Antibody Fv variants against a Desulfovibrio antibiotic biosynthesis monooxygenase

The target was the antibiotic biosynthesis monooxygenase of Desulfovibrio, with the sequence: MTSHVRVTAVLIALPGKSDAVKAAIETVVPHTRKEEGCIQYDPHRCTTDSNKFLFFEEWVSQDHLDAHLHQPHLLAFREKVSGLLAHAPEVLVWKPL

The starting Fv, its heavy (HC) and light (LC) chains each numbered sequentially, was: VH: QVQLVQSGAEVKKPGASVKVSCKASGYTFTDYVISWVRQAPGQGLEWMGVIDDEGITSYAQKLQGRVTMTTDTSTSTAYMELRSLRSDDTAVYYCARWLDKAEKVWGQGTTVTVSS VL: DIQMTQSPSSLSASVGDRVTITCRASEDVVIFLSWYQQKPGKAPKLLIYAADYLQTGVPSRFSGSGSGTDFTLTISSLQPEDFATYYCQQLIYMPTFGQGTKLEIK

This is the structural model for those sequences.
Amino acid sequence: MTSHVRVTAVLIALPGKSDAVKAAIETVVPHTRKEEGCIQYDPHRCTTDSNKFLFFEEWVSQDHLDAHLHQPHLLAFREKVSGLLAHAPEVLVWKPL
Amino acid sequence: QVQLVQSGAEVKKPGASVKVSCKASGYTFTDYVISWVRQAPGQGLEWMGVIDDEGITSYAQKLQGRVTMTTDTSTSTAYMELRSLRSDDTAVYYCARWLDKAEKVWGQGTTVTVSS
Amino acid sequence: DIQMTQSPSSLSASVGDRVTITCRASEDVVIFLSWYQQKPGKAPKLLIYAADYLQTGVPSRFSGSGSGTDFTLTISSLQPEDFATYYCQQLIYMPTFGQGTKLEIK
Repeated sequence: MTSHVRVTAVLIALPGKSDAVKAAIETVVPHTRKEEGCIQYDPHRCTTDSNKFLFFEEWVSQDHLDAHLHQPHLLAFREKVSGLLAHAPEVLVWKPL
Repeated sequence: QVQLVQSGAEVKKPGASVKVSCKASGYTFTDYVISWVRQAPGQGLEWMGVIDDEGITSYAQKLQGRVTMTTDTSTSTAYMELRSLRSDDTAVYYCARWLDKAEKVWGQGTTVTVSS
Repeated sequence: DIQMTQSPSSLSASVGDRVTITCRASEDVVIFLSWYQQKPGKAPKLLIYAADYLQTGVPSRFSGSGSGTDFTLTISSLQPEDFATYYCQQLIYMPTFGQGTKLEIK
């Protein structure tokens, strides 16, 4: 069985900055979805906390995820949002049960 | 080849404002994130903030309320304005941006001196 | 804010030496750590991004390693043009720089 790499990333915006975070996410998503090995890259906004965002991600392999982490559009995105976030993002890798 | 060319040196008195420009050439001024970094004499680098092509800004907490970053896409120019200047704002001010292929390009720096 | 502490603050070394500079983050920055070189009177120059990726055009004697909170920049065989100050910067949130490491060539 092929084992894809599944990732969640949680971003928490500073008060008053959530619309700016949303706009930054909307800019990075199309660039990421064009990357080789990107199966899923879907942002979400929490329904009970509008400052909280969640990415569901799926990558063909660890090598593809590693390549994603070095992409210029991701580096620019991280610099852009870094002053808009309340905390460091939480990034977890998951294995299906 | 992308270049970032900044405005010339400035001498200011405490309480004044300064506006530094950063003009991009050799590339379309779209889909960009421009960061601003300063360096006081004999000191390390200090991140000030960023602005993107849609005018969305993010500032260092220390500078909130005193800094404004803007862009003029028709002239491919970014601006950083720092208000209520103090002597400890004396520094070289740099603009920078990421390019494709994960290259980061820097302006030549603008010296701002704040003295009585 | 995430504090970035570099060690040492300065050092002197001879051409051909192996030089190691460290950077410690006060919080987990994963791999989102860059290294910059700055020569006197010049803008900083990106050497390494994402902890261990060499920027295009940077000599292979430069390398980076680490993840989480502890990072290392290594120059495997020091050259005269490597005299400079070196900075780390985290890009996880509120990007901060280390205080710098001044490298002097004997």

All structures and binding outcomes here were predicted by a computer model, not measured.

1. The HC S35Y + HC V50K + HC W98K variant was predicted to lose affinity relative to the starting design, the first running best. All three positions faced the target helix bearing E79 (residues without HC or LC belong to the target). HC Y35 kept the serine's hydrogen bond to E79, and HC K50 traded nonpolar contact for hydrogen bonds to the backbone of E79 and K80. HC K98 lacked the tryptophan's contacts with L75 and A76 and its hydrogen bond to E79. Neither lysine formed a salt bridge, so their charges may have been buried without compensation.

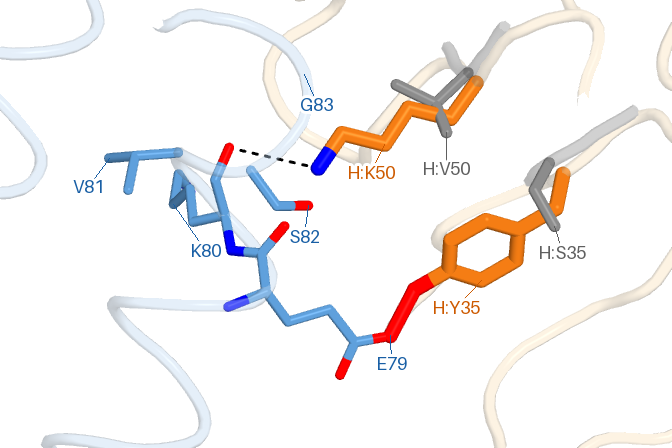
HC V50K and HC S35Y near target E79 to G83, with the old binder laid onto the new pose, old side chains in gray, new ones in orange and target residues in blue. Dashes in these pictures mark polar contacts in a single prediction; the text follows the consensus of the predictions, so the two can differ.

2. With LC A50T included, the binder was expected to track the running best closely. In CDR-L2, the alanine had rested against H70, and threonine kept that contact while adding a hydrogen bond. Elsewhere, HC I56 lost contact with A20. A new hydrogen bond can bring little net gain when it replaces bonds to water. The edit was not retained.

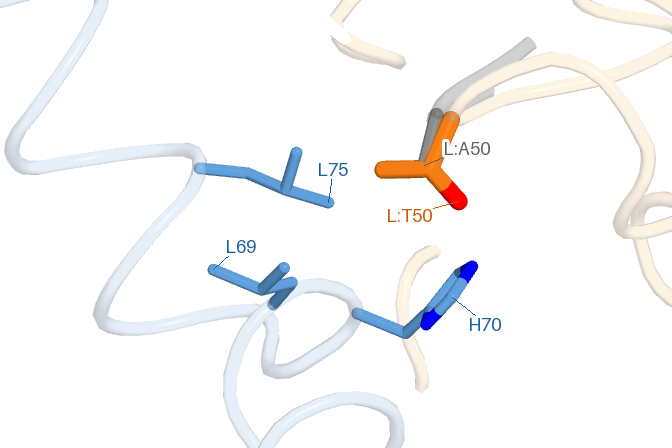
LC A50T beside target L69, H70 and L75.

3. The predicted effect of HC S58T on binding was strongly unfavorable. This CDR-H2 serine had lain against the target loop at G83 and L84, hydrogen bonding to the G83 backbone. The model could not place the threonine variant reliably. Since threonine keeps the hydroxyl and adds only a methyl group, the result suggested little room for a branched side chain.

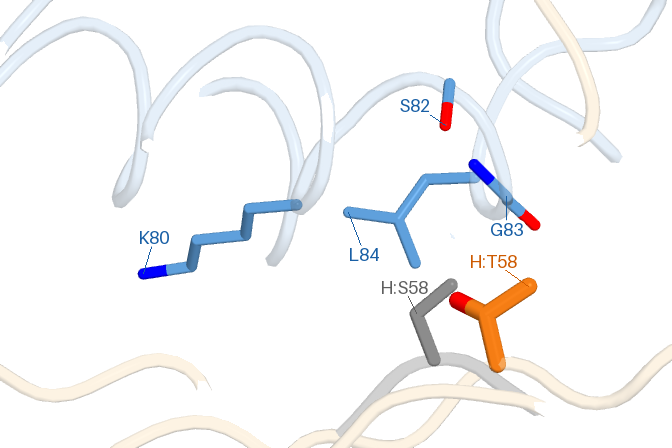
HC S58T near target K80, S82, G83 and L84.

4. The HC D52E + LC F32L + LC A50I variant lost much of its predicted affinity. HC D52 had formed a salt bridge with K80, LC F32 had leaned on L69, L74 and R78, and LC A50 had met H70. Each edit preserved charge or nonpolar character while changing shape. No dependable complex emerged, so the damage could not be assigned among them.

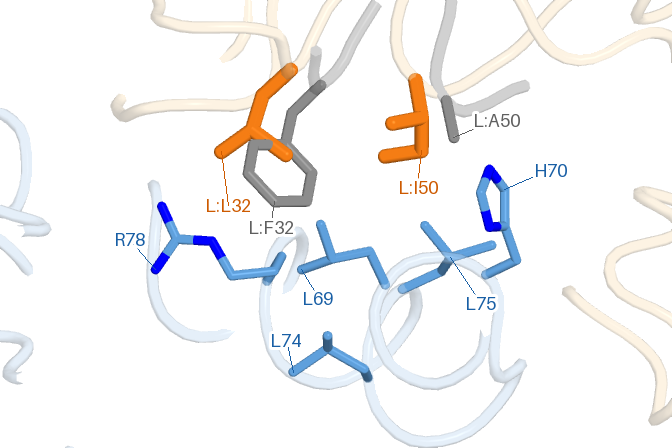
LC F32L and LC A50I with target L69, H70, L74, L75 and R78.

5. Carrying HC A102G, the binder was expected to match the running best. The CDR-H3 alanine had only grazed H70, P72 and L75, and glycine grazed P72 alone, while LC D52 gained a hydrogen bond to H70. The methyl group apparently contributed little, and the running best was unchanged.

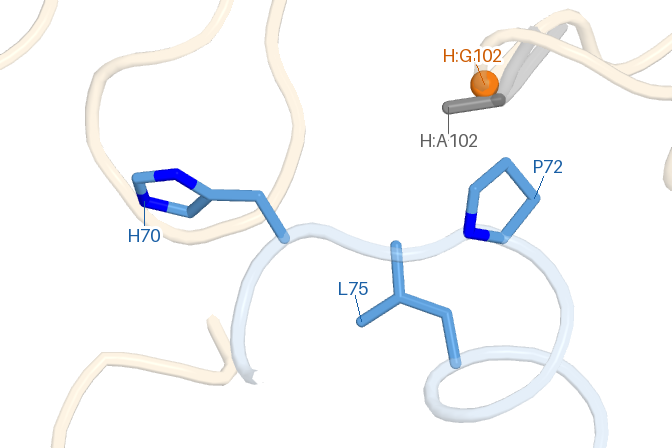
HC A102G near target H70, P72 and L75.

6. For HC D31P + HC S35V + HC S58D, the computed effect on binding was severely unfavorable. HC D31 had been marginal, just reaching the target's H31, but the serines had hydrogen bonded to E79 and the G83 backbone. The new contacts were unknown because the pose was uncertain. Valine cannot supply a side-chain hydrogen bond, and aspartate brought bulk and charge to a site already sensitive to threonine, so either might have contributed.

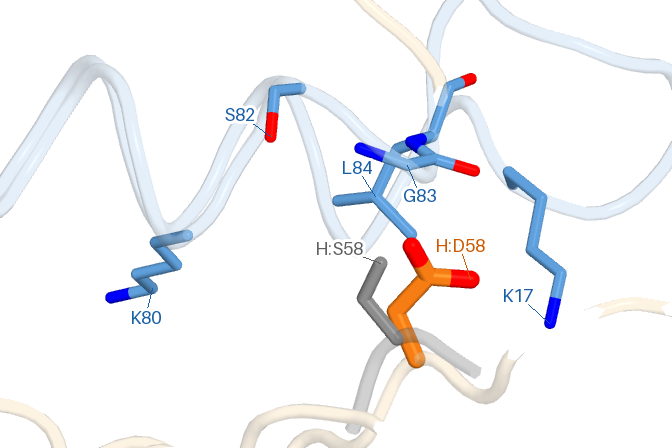
HC S58D among target K17, K80, S82, G83 and L84.

7. The LC A50T + LC L91D variant gained predicted affinity. LC T50 again hydrogen bonded to H70. In CDR-L3, leucine had sat against acidic E79, whereas aspartate formed a salt bridge with neighboring R78 and hydrogen bonded to it through its backbone. Because LC A50T alone had been neutral, the charge pairing was the likelier source of the gain, though it might have needed the threonine. Both edits entered the running best.

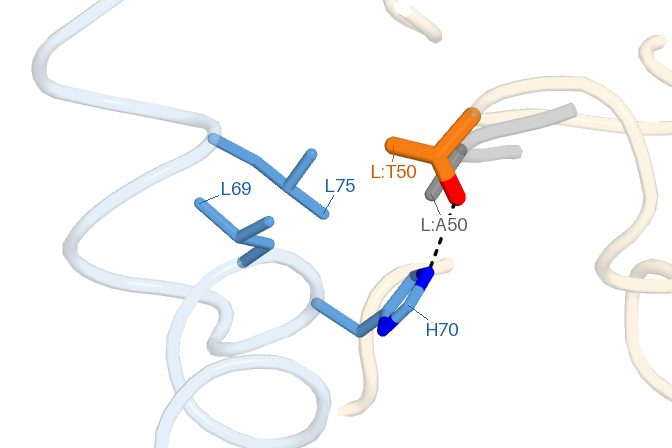
LC A50T with target L69, H70 and L75.

8. With HC S35N + HC W98P + LC T50Y, the binder was predicted to fall far short of the running best. The replaced residues had supplied hydrogen bonds to E79 and H70 and, from the CDR-H3 tryptophan, contact with L75 and E79. The variant yielded no trustworthy pose. Proline could have distorted the loop and tyrosine could have crowded H70, but neither was tested alone.

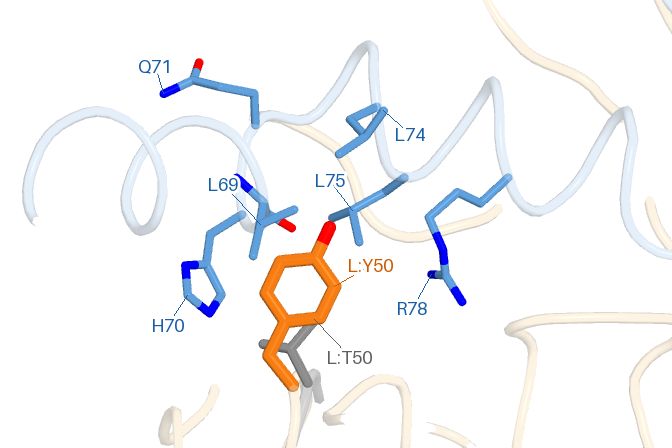
LC T50Y near target L69, H70, L74, L75 and R78, with the variant laid onto the earlier design's pose.

9. The modelled effect of HC S58G on binding was favorable. In the running best, the serine still contacted G83 and L84 but no longer made its hydrogen bond. Glycine only brushed them, while HC I56 reached L84, the HC T57 backbone bonded to K17, and LC V30 met V91. Removing the side chain seemingly let CDR-H2 settle against the target, consistent with the result for threonine. The gain came despite HC S35 and HC K104 losing their polar links to E79, and the edit was carried forward.

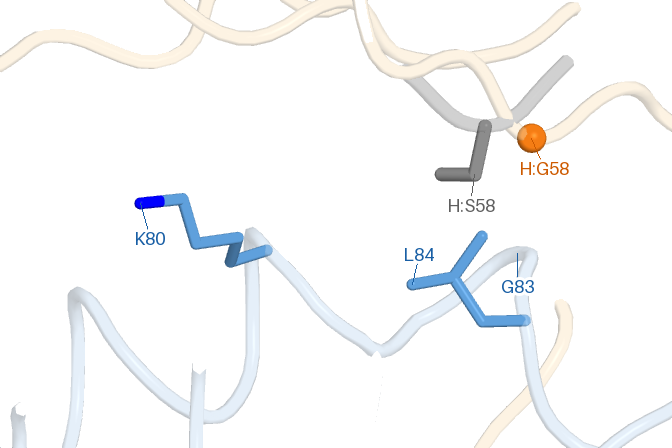
HC S58G beside target K80, G83 and L84.

10. The HC S35N + LC Y49F variant was predicted to lose affinity. Asparagine restored a hydrogen bond to E79, which the CDR-H1 serine now scarcely reached, and phenylalanine preserved the framework tyrosine's contact with L75. The contacts did not explain the loss, but regaining a bond to E79 was evidently no guarantee of improvement.

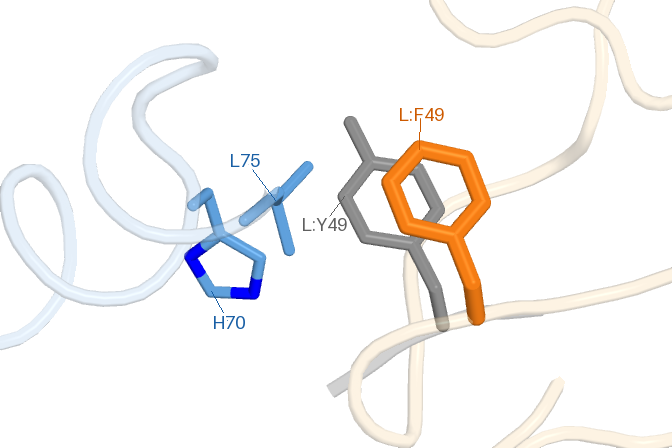
LC Y49F near target H70 and L75.

11. With HC V33E in place, the binder was expected to underperform the running best by a wide margin. The CDR-H1 valine had fitted against E79 and K80. Glutamate contacted both, but put its negative charge close to that of E79 without forming a salt bridge to K80. Contacts with G83, L84 and V91 also disappeared elsewhere. Repulsion between the carboxylates was the probable cause.

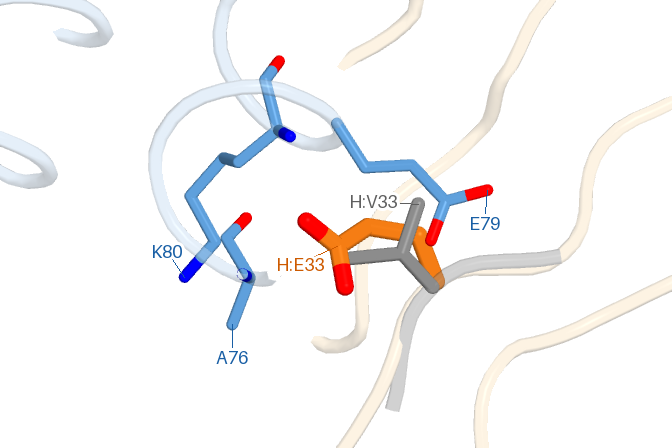
HC V33E facing target A76, E79 and K80.

12. The predicted effect of HC V50L + LC F32Y on binding was unfavorable. In CDR-H2, valine had skimmed E79, S82 and G83, and the longer leucine reached K80. In CDR-L1, tyrosine lay against R78 as phenylalanine had. HC S35 regained its bond to E79, but LC V30 left V91. The added bulk may have shifted the fit, though neither edit could be singled out.

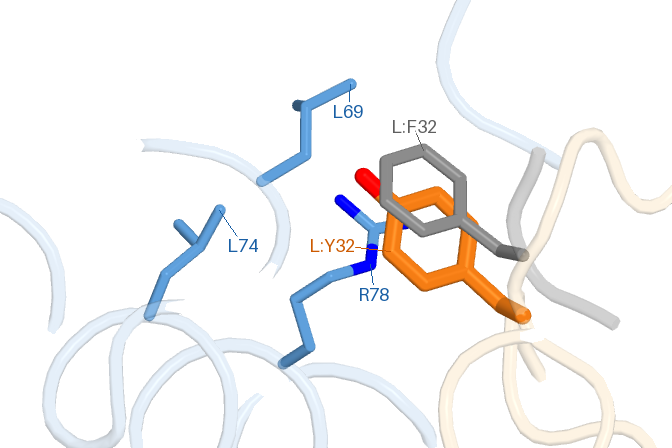
LC F32Y with target L69, L74 and R78.

13. The LC V30I variant kept its predicted affinity. Both side chains rested on V91, in a target strand, and no other contact changed. This CDR-L1 position appeared to tolerate an extra carbon without profiting from it, and valine stayed in the running best.

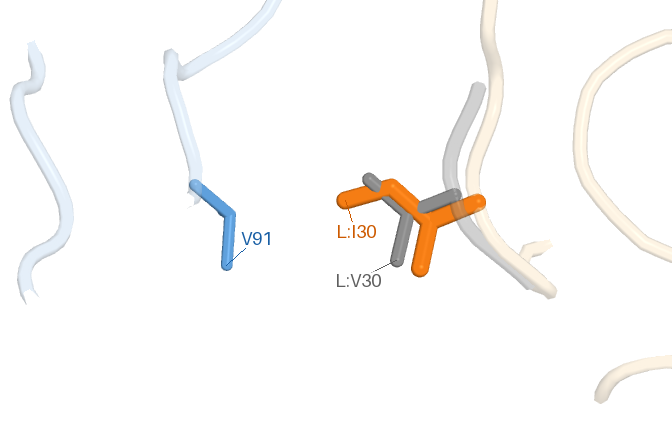
LC V30I beside target V91.

14. With HC G58Q + LC M94R included, the binder was predicted to trail the running best badly. Glutamine pressed on G83 and L84, while arginine retained the methionine's contact with G83 and its backbone hydrogen bond to S82. Polar links to E79 returned, but HC I56 left L84 and LC V30 left V91, largely reversing the changes in variant 9. This fitted a shortage of room at HC 58, although the new charge in CDR-L3 could also have been costly.

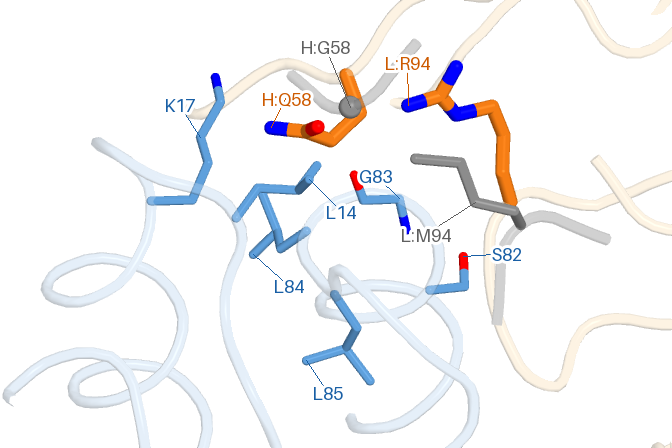
LC M94R and HC G58Q near target L14, K17 and S82 to L85.

15. For LC Y49T + LC Y53S + LC Y93R, the computed effect on binding was strongly unfavorable. The tyrosines had covered L75, H70 and the loop from L85 to A88, respectively. The binder adopted a different pose, with LC T49 hydrogen bonding to D66, LC S53 meeting Q62, and LC R93 lying along R78, E79 and S82. The rings had probably helped set the orientation, though their separate contributions were unresolved.

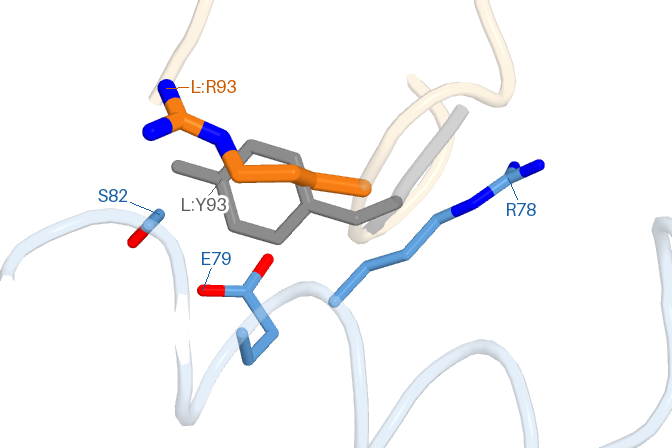
LC Y93R near target R78, E79 and S82, with the old binder laid onto the new pose.

16. The HC T57A + HC Y59P + LC I92F variant was predicted to gain affinity. In CDR-L3, phenylalanine kept the isoleucine's contacts with A88 and P89 and extended to V91, taking over from LC V30. In CDR-H2, the backbone bond from HC 57 to K17 was lost, and proline, like tyrosine, only grazed G83. Elsewhere, HC Y32 settled on L75 and A76. The ring's wider nonpolar coverage was a plausible benefit, but a reshaped CDR-H2 could also have helped. All three edits joined the running best.

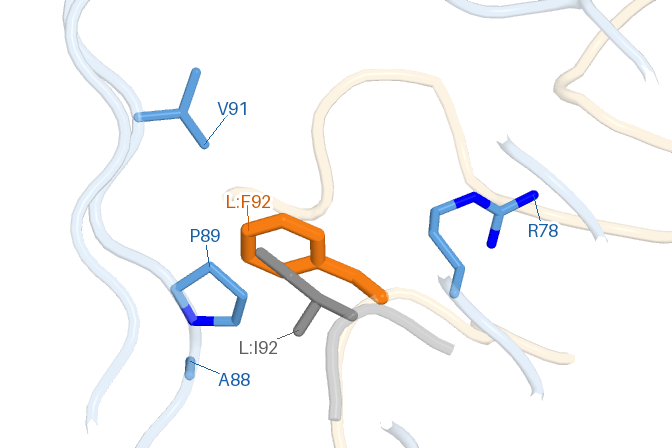
LC I92F with target R78, A88, P89 and V91.

17. Carrying HC Y32I + LC F32W + LC T50V, the binder was expected to underperform the running best. Isoleucine made no steady contact where the CDR-H1 tyrosine had covered L75 and A76, and tryptophan kept L69 and R78 but missed L74. Valine, shaped like threonine but lacking its hydroxyl, lost the hydrogen bonds to H70, and LC I31 and LC D52 also parted from that histidine. Any of these losses could have mattered.

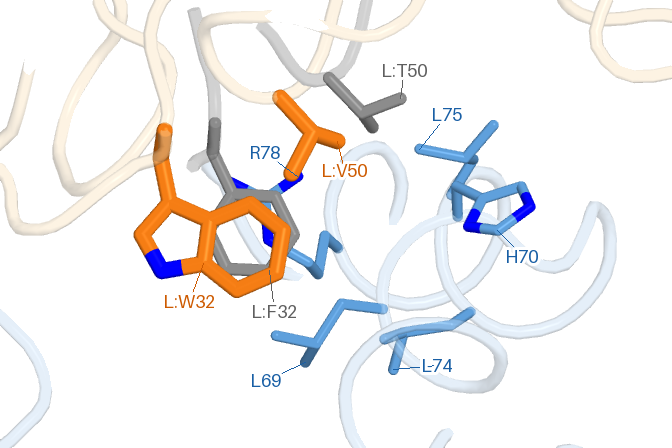
LC F32W and LC T50V near target L69, H70, L74, L75 and R78.

18. The modelled effect of HC Y32S + HC P59I + LC F92Y on binding was severely unfavorable. Serine gave up L75 and hardly reached A76, while isoleucine remained as marginal at G83 as proline had been. LC Y92 gained hydrogen bonds involving R78 and the P89 backbone but no longer contacted V91. The LC D91 salt bridge and an LC T50 hydrogen bond to H70 also broke. The new polar contacts apparently could not repay these losses.

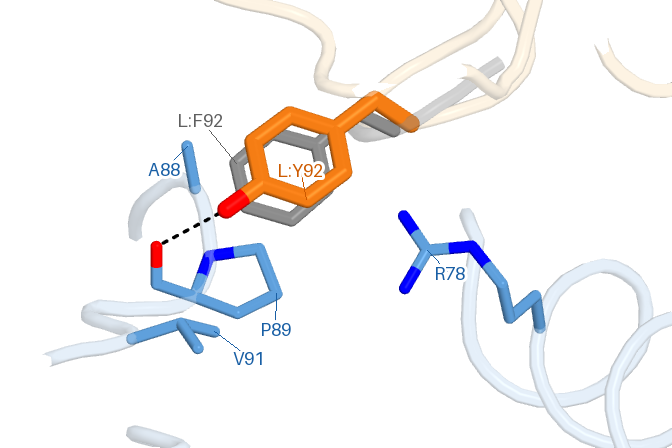
LC F92Y beside target R78, A88, P89 and V91.

The overall best was variant 16, which carried HC T57A + HC S58G + HC Y59P + LC A50T + LC L91D + LC I92F. It had a confidently modelled interface and was predicted to bind far better than the starting design. Its sequence was: VH: QVQLVQSGAEVKKPGASVKVSCKASGYTFTDYVISWVRQAPGQGLEWMGVIDDEGIAGPAQKLQGRVTMTTDTSTSTAYMELRSLRSDDTAVYYCARWLDKAEKVWGQGTTVTVSS VL: DIQMTQSPSSLSASVGDRVTITCRASEDVVIFLSWYQQKPGKAPKLLIYTADYLQTGVPSRFSGSGSGTDFTLTISSLQPEDFATYYCQQDFYMPTFGQGTKLEIK

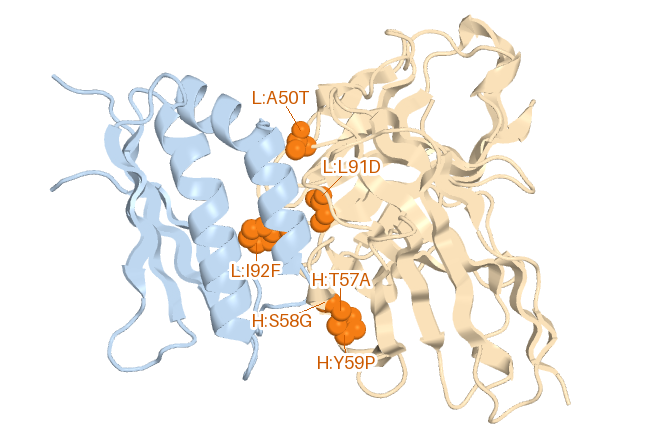
The final complex, with the target in pale blue, the binder in pale orange and side chains that differ from the start as orange spheres.

Overall, the predictions favored acidic partners for the target's basic helix residues: LC D91 for R78, and HC D52 and HC E54 for K80. Aromatic rings covered the nonpolar surfaces, with HC Y32 and HC W98 at L75, LC F32 at L69 and L74, LC Y93 along L85 to P89, and LC F92 across A88, P89 and V91. H70 was held by LC T50, LC D52 and LC Y53, although the threonine alone had brought no gain. Most of these preferences rested on contacts and combined edits. The clearest evidence from single edits favored glycine at HC 58, beside G83 and L84, and uncharged valine at HC 33, facing E79.

The predictions argued against bulk at HC 58 and an acid at HC 33. More tentatively, they disfavored removing the interface rings or giving up nonpolar contact for extra hydrogen bonds. Polar bonds to E79 appeared dispensable, since the best design made none.